Q: The target is a DUF1905 domain-containing protein from an Acidimicrobiia bacterium: MTDRDGGAGYSFSGRLFQTETEAAWVFVGLPAEAADEIAEATTPGRGFGSIRVTARIGSTEWQTSLFPSREFGTYLLPIKRAVRERERIDTGESADVWICLIEQ

The starting antibody Fv, numbered sequentially along each of its heavy (HC) and light (LC) chains: VH: QVQLQQPGAELVRPGASVKLSCKASGYTSTIKNINWFKQRPDQGLEWIGRILRLLGYIHYNQKFKDKAILTVDRSSSTAYMQLSSLTSEDSAVYYCTRRYTDKKTGHYVEYWGQGTSVTVSS VL: DVVMTQTPLSLPVSLGDQASISCRSSQTLLASNGNNYLHWYLQKPGQSPKLLIYKASNRASGVPDRFSGSGSGTDFTLKISRVEAEDLGVYFCSQTYELPFTFGGGTKLEIK

A model of the two together, with the target as the first chain:
């Protein structure tokens, strides 16, 4: 790792699920220690909004945002339909996910 | 009790680079979000940047983005800051710090290293 | 960048006096959650800065109750009700409302 913004990223496994309030969306939740690190880094001047990331599952990369969720006590990563179709995964299954925060 | 260990002094020549270390030890040895600060007598304290240990992301003060490179070595619980193209304006004390909110008490907990005095001398 | 302005630059006192230090920010530090992201530090000679007050009015662990912080938005005050010799040094305010984090220029508390 020699790049300031390099692809160190963070890998985790998570189960894909839908929420009651956003039933059209499929998510995976971050592990608690990653959520805590993000929360400690968040400044109020931008508010408590989303955090932009590059995400990867299998061979598919995309850019999206992490969203804070009080219901689940963590940040949620949306997994868009195109990614789910390409990687042949869906609600109820677990996926190995890589994320890398990108400059805001 | 957490301690952030920094070397006391570095004497370097103009134009050179220096790599400053910040090692977590004591009660919790795991490096987490580490902030770096510069202090000169006539300029006060300046925030240089912060590195997220787990997520690998770095927030830089734009003033220092071409001067400082922040890294972390997870295996040794050590954070590093490399300063390049040193001039007399880089002579200062450099601190590493860690802050978090204690979930049990709700209080801020903040640790400061002892600081490294960098002297850039021709 | 948020500019932090402290007054006075030097505050000579006698032991036992009350001391008051002002910090003004160039923009509000009051977040929507009701917290002010303004903090106070004391740096004693030869030492690293030490957190005294966080989020404008909360004393850090181990800080005596003679230290108090007040204010909101852009105007903040640190008060020391009865100055002791161990309180001498330089006081800084700082903001963590937004990046880059910034500090006031400091107030030196010293004996008359």
């Amino acid at each position: 790792m020699t790049d300031r913004d390099g692809g160190a990223g963070y890998s985790f496994s998570g189960r894909l699920f839908q929420t009651e309030t956003e039933a059209a969306w499929v998510f995976v939740g971050l592990p608690a220690e990653a959520a805590d690190e993000i929360a400690e880094a968040t400044t109020p001047g931008r508010g408590f909004g989303s955090i932009r990331v590059t995400a990867r599952i299998g061979s598919t990369e995309w850019q999206t945002s992490l969203f804070p969720s009080r219901e689940f006590g963590t940040y949620l990563l949306p997994i868009k339909r195109a990614v789910r179709e390409r990687e042949r995964i869906d609600t109820g299954e677990s996926a190995d996910v890589w994320i890398c925060l990108i400059e805001q | 009790q957490v301690q952030l260990q920094q070397p006391g002094a570095e004497l370097v020549r103009p134009g050179a680079s220096v790599k400053l270390s910040c090692k977590a030890s004591g009660y919790t040895s795991t490096i987490k979000n580490i902030n770096w600060f510069k202090q000169r007598p006539d300029q006060g304290l300046e925030w240089i940047g912060r590195i997220l240990r787990l997520l690998g992301y770095i927030h830089y003060n734009q003033k220092f983005k071409d001067k400082a490179i922040l890294t972390v070595d997870r295996s040794s619980s050590t954070a590093y800051m490399q300063l390049s193209s040193l001039t007399s304006e880089d002579s200062a004390v450099y601190y590493c710090t860690r802050r978090y909110t204690d979930k049990k008490t709700g209080h801020y907990v903040e640790y400061w290293g002892q600081g490294t005095s960098v002297t850039v001398s021709s | 960048d948020v500019v932090m302005t402290q007054t006075p630059l030097s505050l000579p006192v006698s032991l036992g006096d009350q001391a008051s230090i002002s910090c003004r920010s160039s923009q509000t530090l009051l977040a929507s959650n009701g917290n002010n992201y303004l903090h106070w530090y004391l740096q004693k000679p030869g030492q690293s800065p030490k957190l005294l007050i966080y989020k404008a009015s909360n004393r850090a662990s181990g800080v005596p109750d003679r230290f108090s912080g007040s204010g909101s938005g852009t105007d903040f005050t640190l008060k020391i009700s009865r100055v002791e010799a161990e309180d001498l040094g330089v006081y800084f305010c700082s903001q963590t409302y937004e990046l880059p984090f910034t500090f006031g220029g400091g107030t030196k508390l010293e004996i008359k």

A: Every structure and binding effect described here is computed, not measured.

Q: Is HC K32->H beneficial, detrimental or neutral?

A: Detrimental, by prediction. HC K32 has no steady contact, whereas histidine rests against target E33 and E37. But the pose shifts: HC R50 trades target A41 for the backbone of E40, and HC L55 loses target L101. That rearrangement may cost more than the new contacts return, and the starting design remains the incumbent.

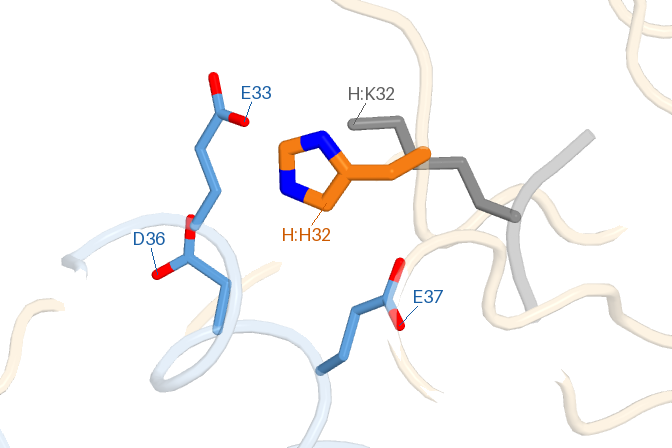
HC K32->H beside target E33, D36 and E37, with the old side chain gray, the new one orange and target residues blue. The close-ups each come from a single predicted structure, whose polar contacts are dashed; some don't hold up in repeat predictions, and the text doesn't count them.

Q: Is HC R50->L/Y57->V a gain or a loss for binding?

A: Seemingly a large loss, as modelled. HC R50 lies against target A41 and hydrogen-bonds to its backbone, while leucine cannot make that bond and only grazes it. HC V57 keeps target L101 but lacks the tyrosine's contact with E103. The pose moves too, and either shortened side chain could be responsible.

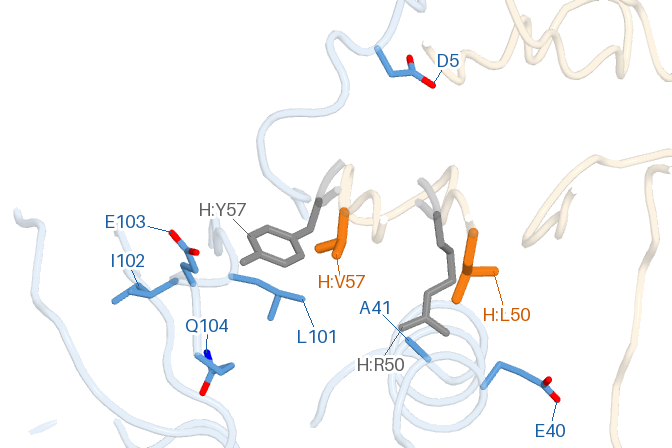
HC R50->L/Y57->V near target E40, A41, L101 and E103.

Q: If we make HC Y100->L/LC Y37->L, do we lose affinity?

A: Yes, predicted affinity falls sharply. HC Y100 leans on target E40, which leucine does not steadily reach. LC L37 still meets target P44, but LC A31 and Y97 lose that proline, and LC F101 loses target T43. Broad aromatic rings may support these surfaces better than leucines, though the two mutations cannot be separated.

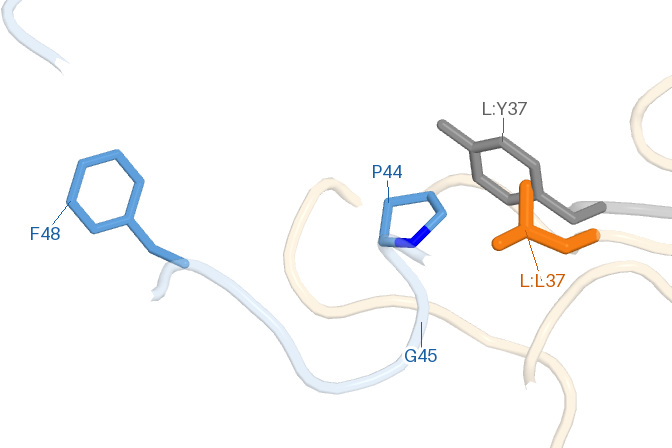
LC Y37->L with target P44, G45 and F48.

Q: Does HC L55->K tend to improve or spoil binding?

A: It is predicted to spoil it badly. HC L55 nestles among target Y10, I38 and L101, and its backbone bonds to target E37. The lysine variant has no reliable placement, so its contacts are unknown. Burying a charge in this hydrophobic pocket is the likely problem.

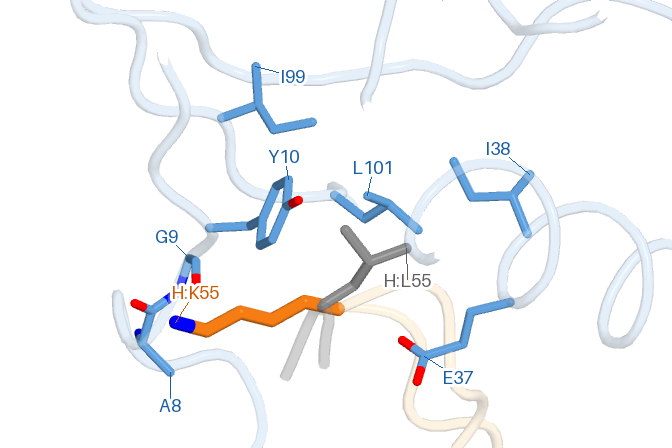
HC L55->K, laid onto the earlier pose, among target Y10, E37, I38 and L101.

Q: Which label fits HC N33->E/R50->T: beneficial, detrimental or neutral?

A: Strongly detrimental, in the prediction. HC N33 hydrogen-bonds to the backbone of target E37, whereas glutamate merely brushes target E40 and A41. HC T50 loses the arginine's hold on A41. Adding a negative charge and removing a positive one beside an acidic helix probably compounds the loss of both bonds.

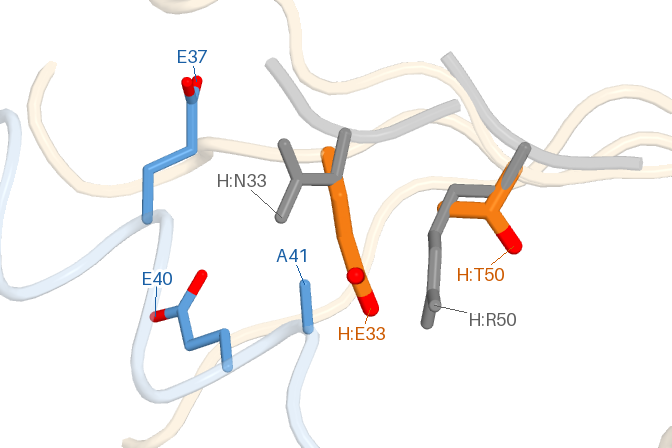
HC N33->E/R50->T beside target E37, E40 and A41.

Q: Would you call LC E98->V a gain or a loss?

A: Seemingly neither; a computed wash. Glutamate and valine both sit against target G45, which suggests this contact does not need the charge. The incumbent stays.

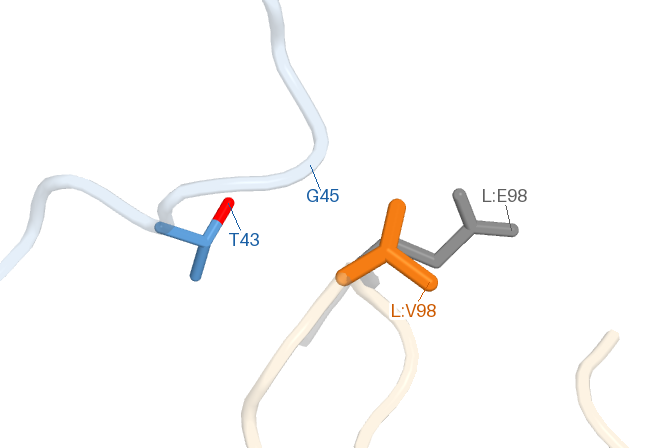
LC E98->V near target T43 and G45.

Q: Does LC Y37->R cost us affinity?

A: Yes, modelled affinity drops steeply. LC Y37 lies against target P44, and with arginine the complex has no dependable pose. An aromatic face is a good partner for a proline ring, and a flexible, charged chain is presumably a poor substitute.

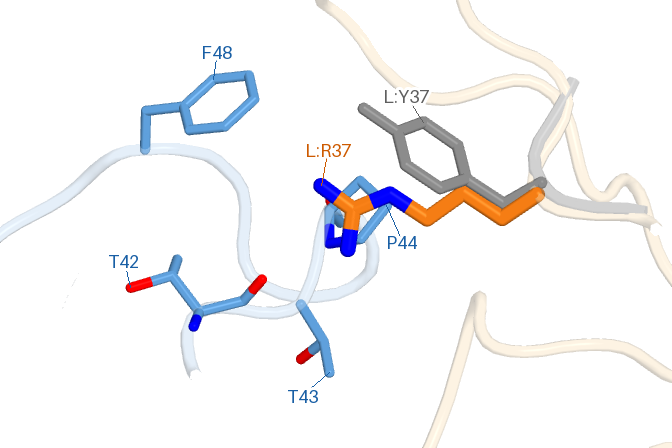
LC Y37->R, laid onto the earlier pose, near target T43, P44 and F48.

Q: Does HC L55->F/K103->Q improve binding or spoil it?

A: It seems to do neither, by prediction. HC F55 keeps the leucine's contacts, adds target A34, E37 and I99 to its packing, and bonds backbone to backbone with target G9. Meanwhile, the salt bridge from HC K103 to target D36 becomes a hydrogen bond from glutamine. The effects may cancel, and neither mutation is kept.

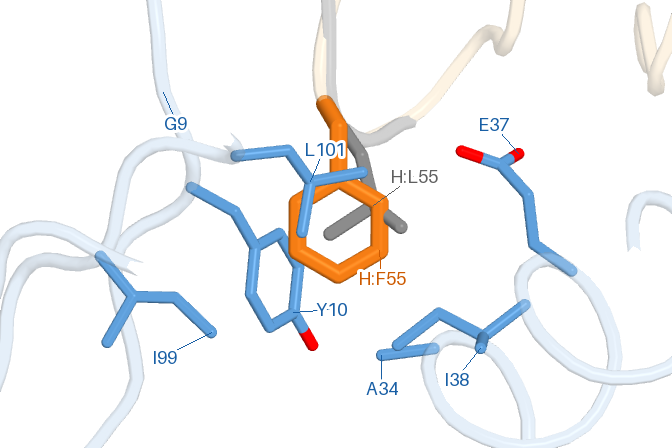
HC L55->F among target G9, Y10, A34, E37, I38, I99 and L101.

Q: Is HC G56->Y/LC Y97->H beneficial, detrimental or neutral?

A: Neutral, as computed. HC Y56 reaches target A8, where glycine makes no lasting contact. LC H97 preserves the backbone bond to target G45 but gives up P44, and LC F101 loses target T43. This looks like an even trade, and the incumbent stands.

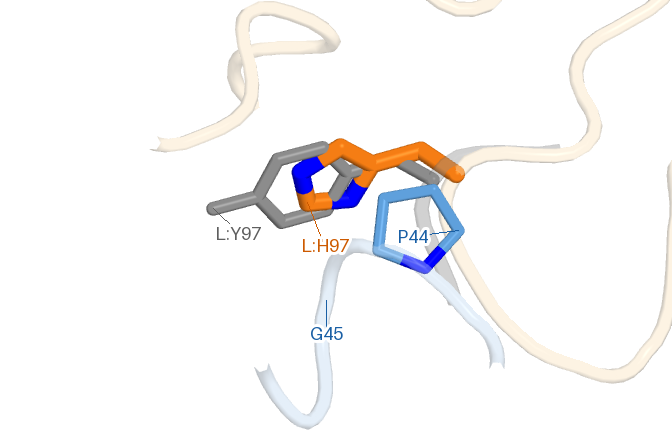
LC Y97->H beside target P44 and G45.

Q: Is HC K103->Q/LC E98->Q a gain or a loss?

A: Seemingly a predicted loss. HC 103 abandons its salt bridge with target D36 and rests on A35 instead, while LC Q98 leaves target G45 and only skims T43. The pose shifts, taking HC R50 off target A41. The missing bridge is a plausible cause, though the light-chain mutation may share the blame.

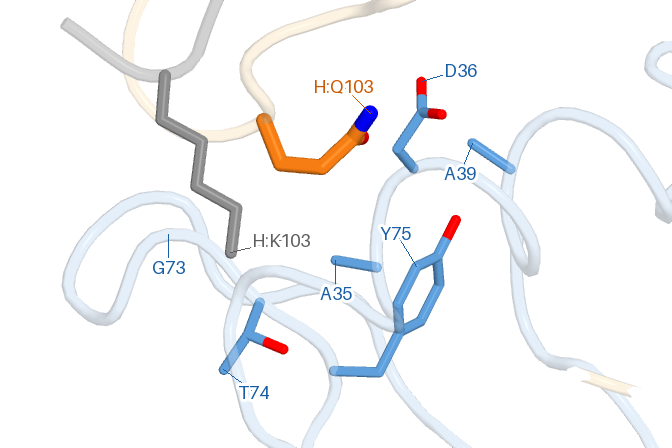
HC K103->Q near target A35 and D36, with the old binder laid onto the new pose.

Q: If we make HC N33->V/G56->R, do we lose affinity?

A: No, we are predicted to gain it, and this becomes the incumbent. HC V33 exchanges the asparagine's bond to target E37 for packing against E40. HC R56 reaches where glycine cannot, forming a salt bridge with target D3 and hydrogen bonds to the backbone of G7, A8 and G9. LC A31 also picks up target F48. Arginine suits exposed backbone carbonyls, but neither mutation can be credited separately.

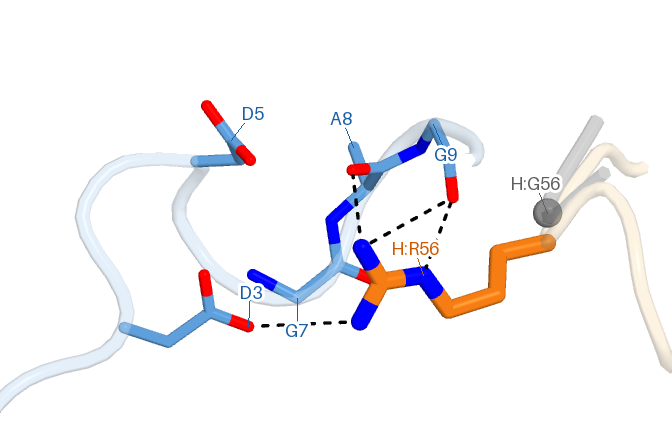
HC G56->R with target D3, G7, A8 and G9.

Q: On that incumbent, does HC L55->F tend to improve or spoil binding?

A: It tends to improve predicted binding, and is carried forward. Phenylalanine retains target Y10, E37, I38 and L101, extends to A34 and I99, and adds the backbone bond to G9. HC Y57 gains target I102 and HC R74 bonds to target G9, although HC R56 releases target A8. The larger ring probably fills the pocket better. In round 8, HC K103->Q or the different background may have masked this benefit.

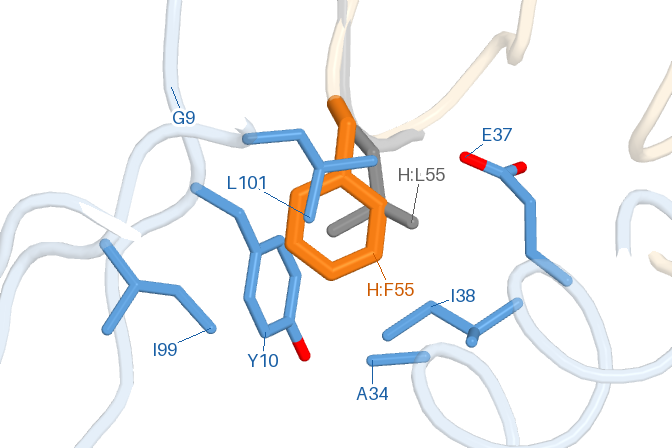
HC L55->F within target G9, Y10, A34, E37, I38, I99 and L101.

Q: How would you label HC F55->R: beneficial, detrimental or neutral?

A: Severely detrimental, by prediction. The ring's hydrophobic contacts give way to a complex that cannot be placed with confidence. As with lysine, the pocket appears to reject a charged group, despite the acidic target E37 at its edge.

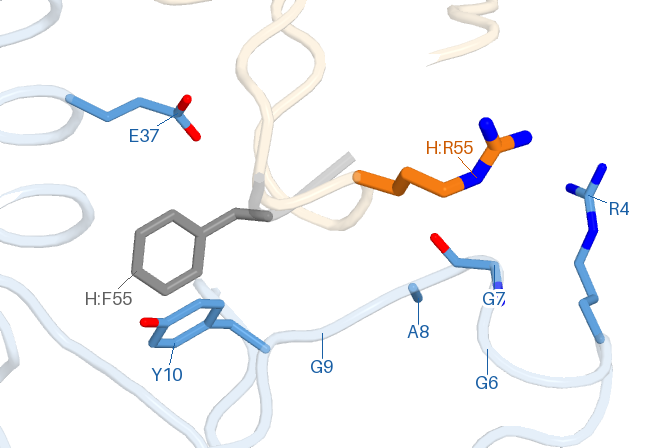
HC F55->R, laid onto the earlier pose, near target G9, Y10 and E37.

Q: Is HC Y57->D/LC F101->Y a gain or a loss?

A: Seemingly neither, as modelled, so the incumbent holds. HC D57 keeps target L101 but not I102, and LC Y101 meets target T43 just as phenylalanine does. HC R50 also loses target A41, and HC F55 stops packing on target E37. The contacts do not explain why these losses cost so little.

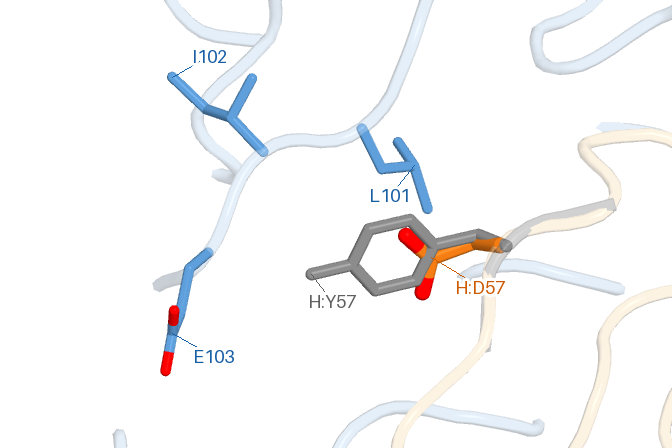
HC Y57->D beside target L101, I102 and E103.

Q: Do we lose affinity with HC L54->V/LC Y97->L?

A: Yes, computed affinity falls. HC V54 retains all of the leucine's partners, target Y10, E33, A34 and E37. LC L97, however, loses the packing on target P44 and G45 and the backbone bond to G45. LC A31 slips off P44 too, and a new salt bridge from LC E98 to target R46 does not rescue the design. The light-chain mutation is the likelier cause, since histidine there keeps the bond and is tolerated in round 9.

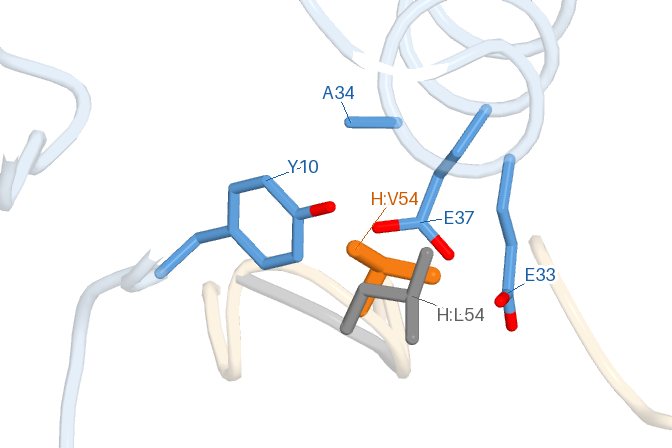
HC L54->V against target Y10, E33, A34 and E37.

Q: Does HC R56->T/R99->A tend to improve or spoil binding?

A: It seems to do neither in the prediction, and is not kept. In the incumbent, HC R56 has only a hydrogen bond to the backbone of target G6, and threonine just brushes G7 and A8. HC 99 hardly reaches target E40 as either arginine or alanine. LC A31 loses target P44, but neither arginine appears essential in this background.

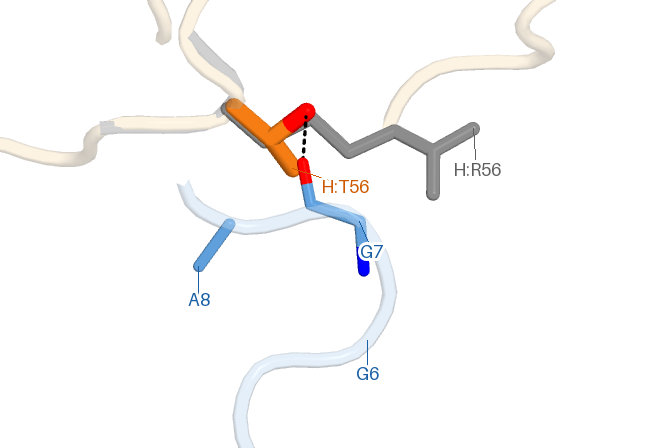
HC R56->T near target G6, G7 and A8.

Q: Is HC K32->H/R98->N beneficial, detrimental or neutral?

A: Beneficial, by prediction, and it becomes the incumbent. HC K32 by now lies against target E33, D36, E37 and E40, and histidine keeps all four while adding a hydrogen bond to E37. HC N98 gives up the arginine's salt bridge to target E40, but HC R99 takes it over and the HC T101 backbone also bonds to E40. HC V33 gains target A41. Since HC K32->H alone fares worse in round 1, its value may depend on the partner mutation or the intervening ones.

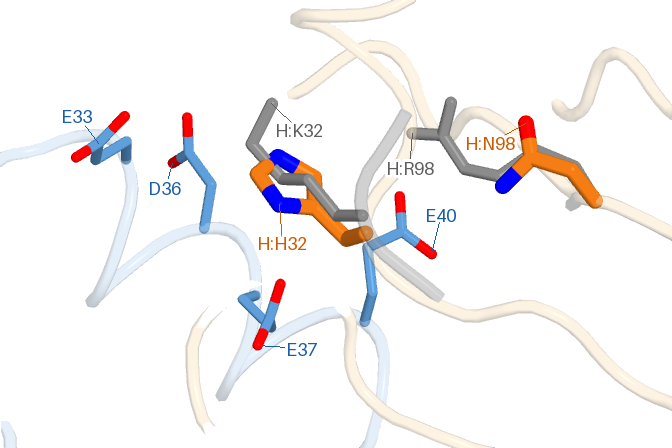
HC K32->H/R98->N beside target E33, D36, E37 and E40.

Q: Which design is best overall?

A: That last incumbent, which carries HC K32->H/N33->V/L55->F/G56->R/R98->N and the original light chain. It is predicted to bind far better than the start, with a confidently modelled interface.

Its sequence is: VH: QVQLQQPGAELVRPGASVKLSCKASGYTSTIHVINWFKQRPDQGLEWIGRILRLFRYIHYNQKFKDKAILTVDRSSSTAYMQLSSLTSEDSAVYYCTNRYTDKKTGHYVEYWGQGTSVTVSS VL: DVVMTQTPLSLPVSLGDQASISCRSSQTLLASNGNNYLHWYLQKPGQSPKLLIYKASNRASGVPDRFSGSGSGTDFTLKISRVEAEDLGVYFCSQTYELPFTFGGGTKLEIK

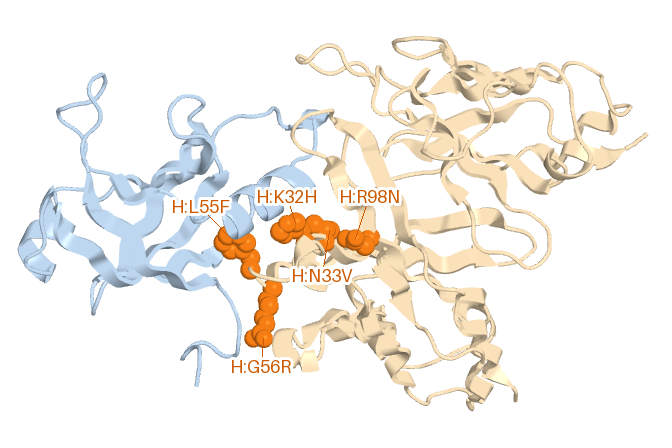
The whole final complex, with the target pale blue, the binder pale orange and side chains that differ from the start as orange spheres.

Q: What does this target want from a binder?

A: The predictions most clearly favor a large hydrophobic side chain at HC 55, phenylalanine over leucine, in the pocket of target Y10, A34, I38, I99 and L101. Beside it, the backbone of HC 53 to 55 bonds to target E37.

Along the acidic helix, they favor hydrogen-bond donors and well-placed positive charges: HC H32 at target E37, HC R99 and T101 at target E40, and HC K103 at target D36. HC R50, V33 and L52 cover target A41, though the evidence for these helix contacts is indirect or comes from paired mutations. On the target's T43 to G45 loop, they favor aromatic rings at LC 37 and 97, with the backbone bond to G45 intact. HC 56 and 57 and LC 98 appear more forgiving.

They disfavor lysine or arginine at HC 55 and arginine at LC 37. Less certainly, they also weigh against an acid at HC 33, a shortened HC 50, and leucine in place of the tyrosines at HC 100, LC 37 and LC 97.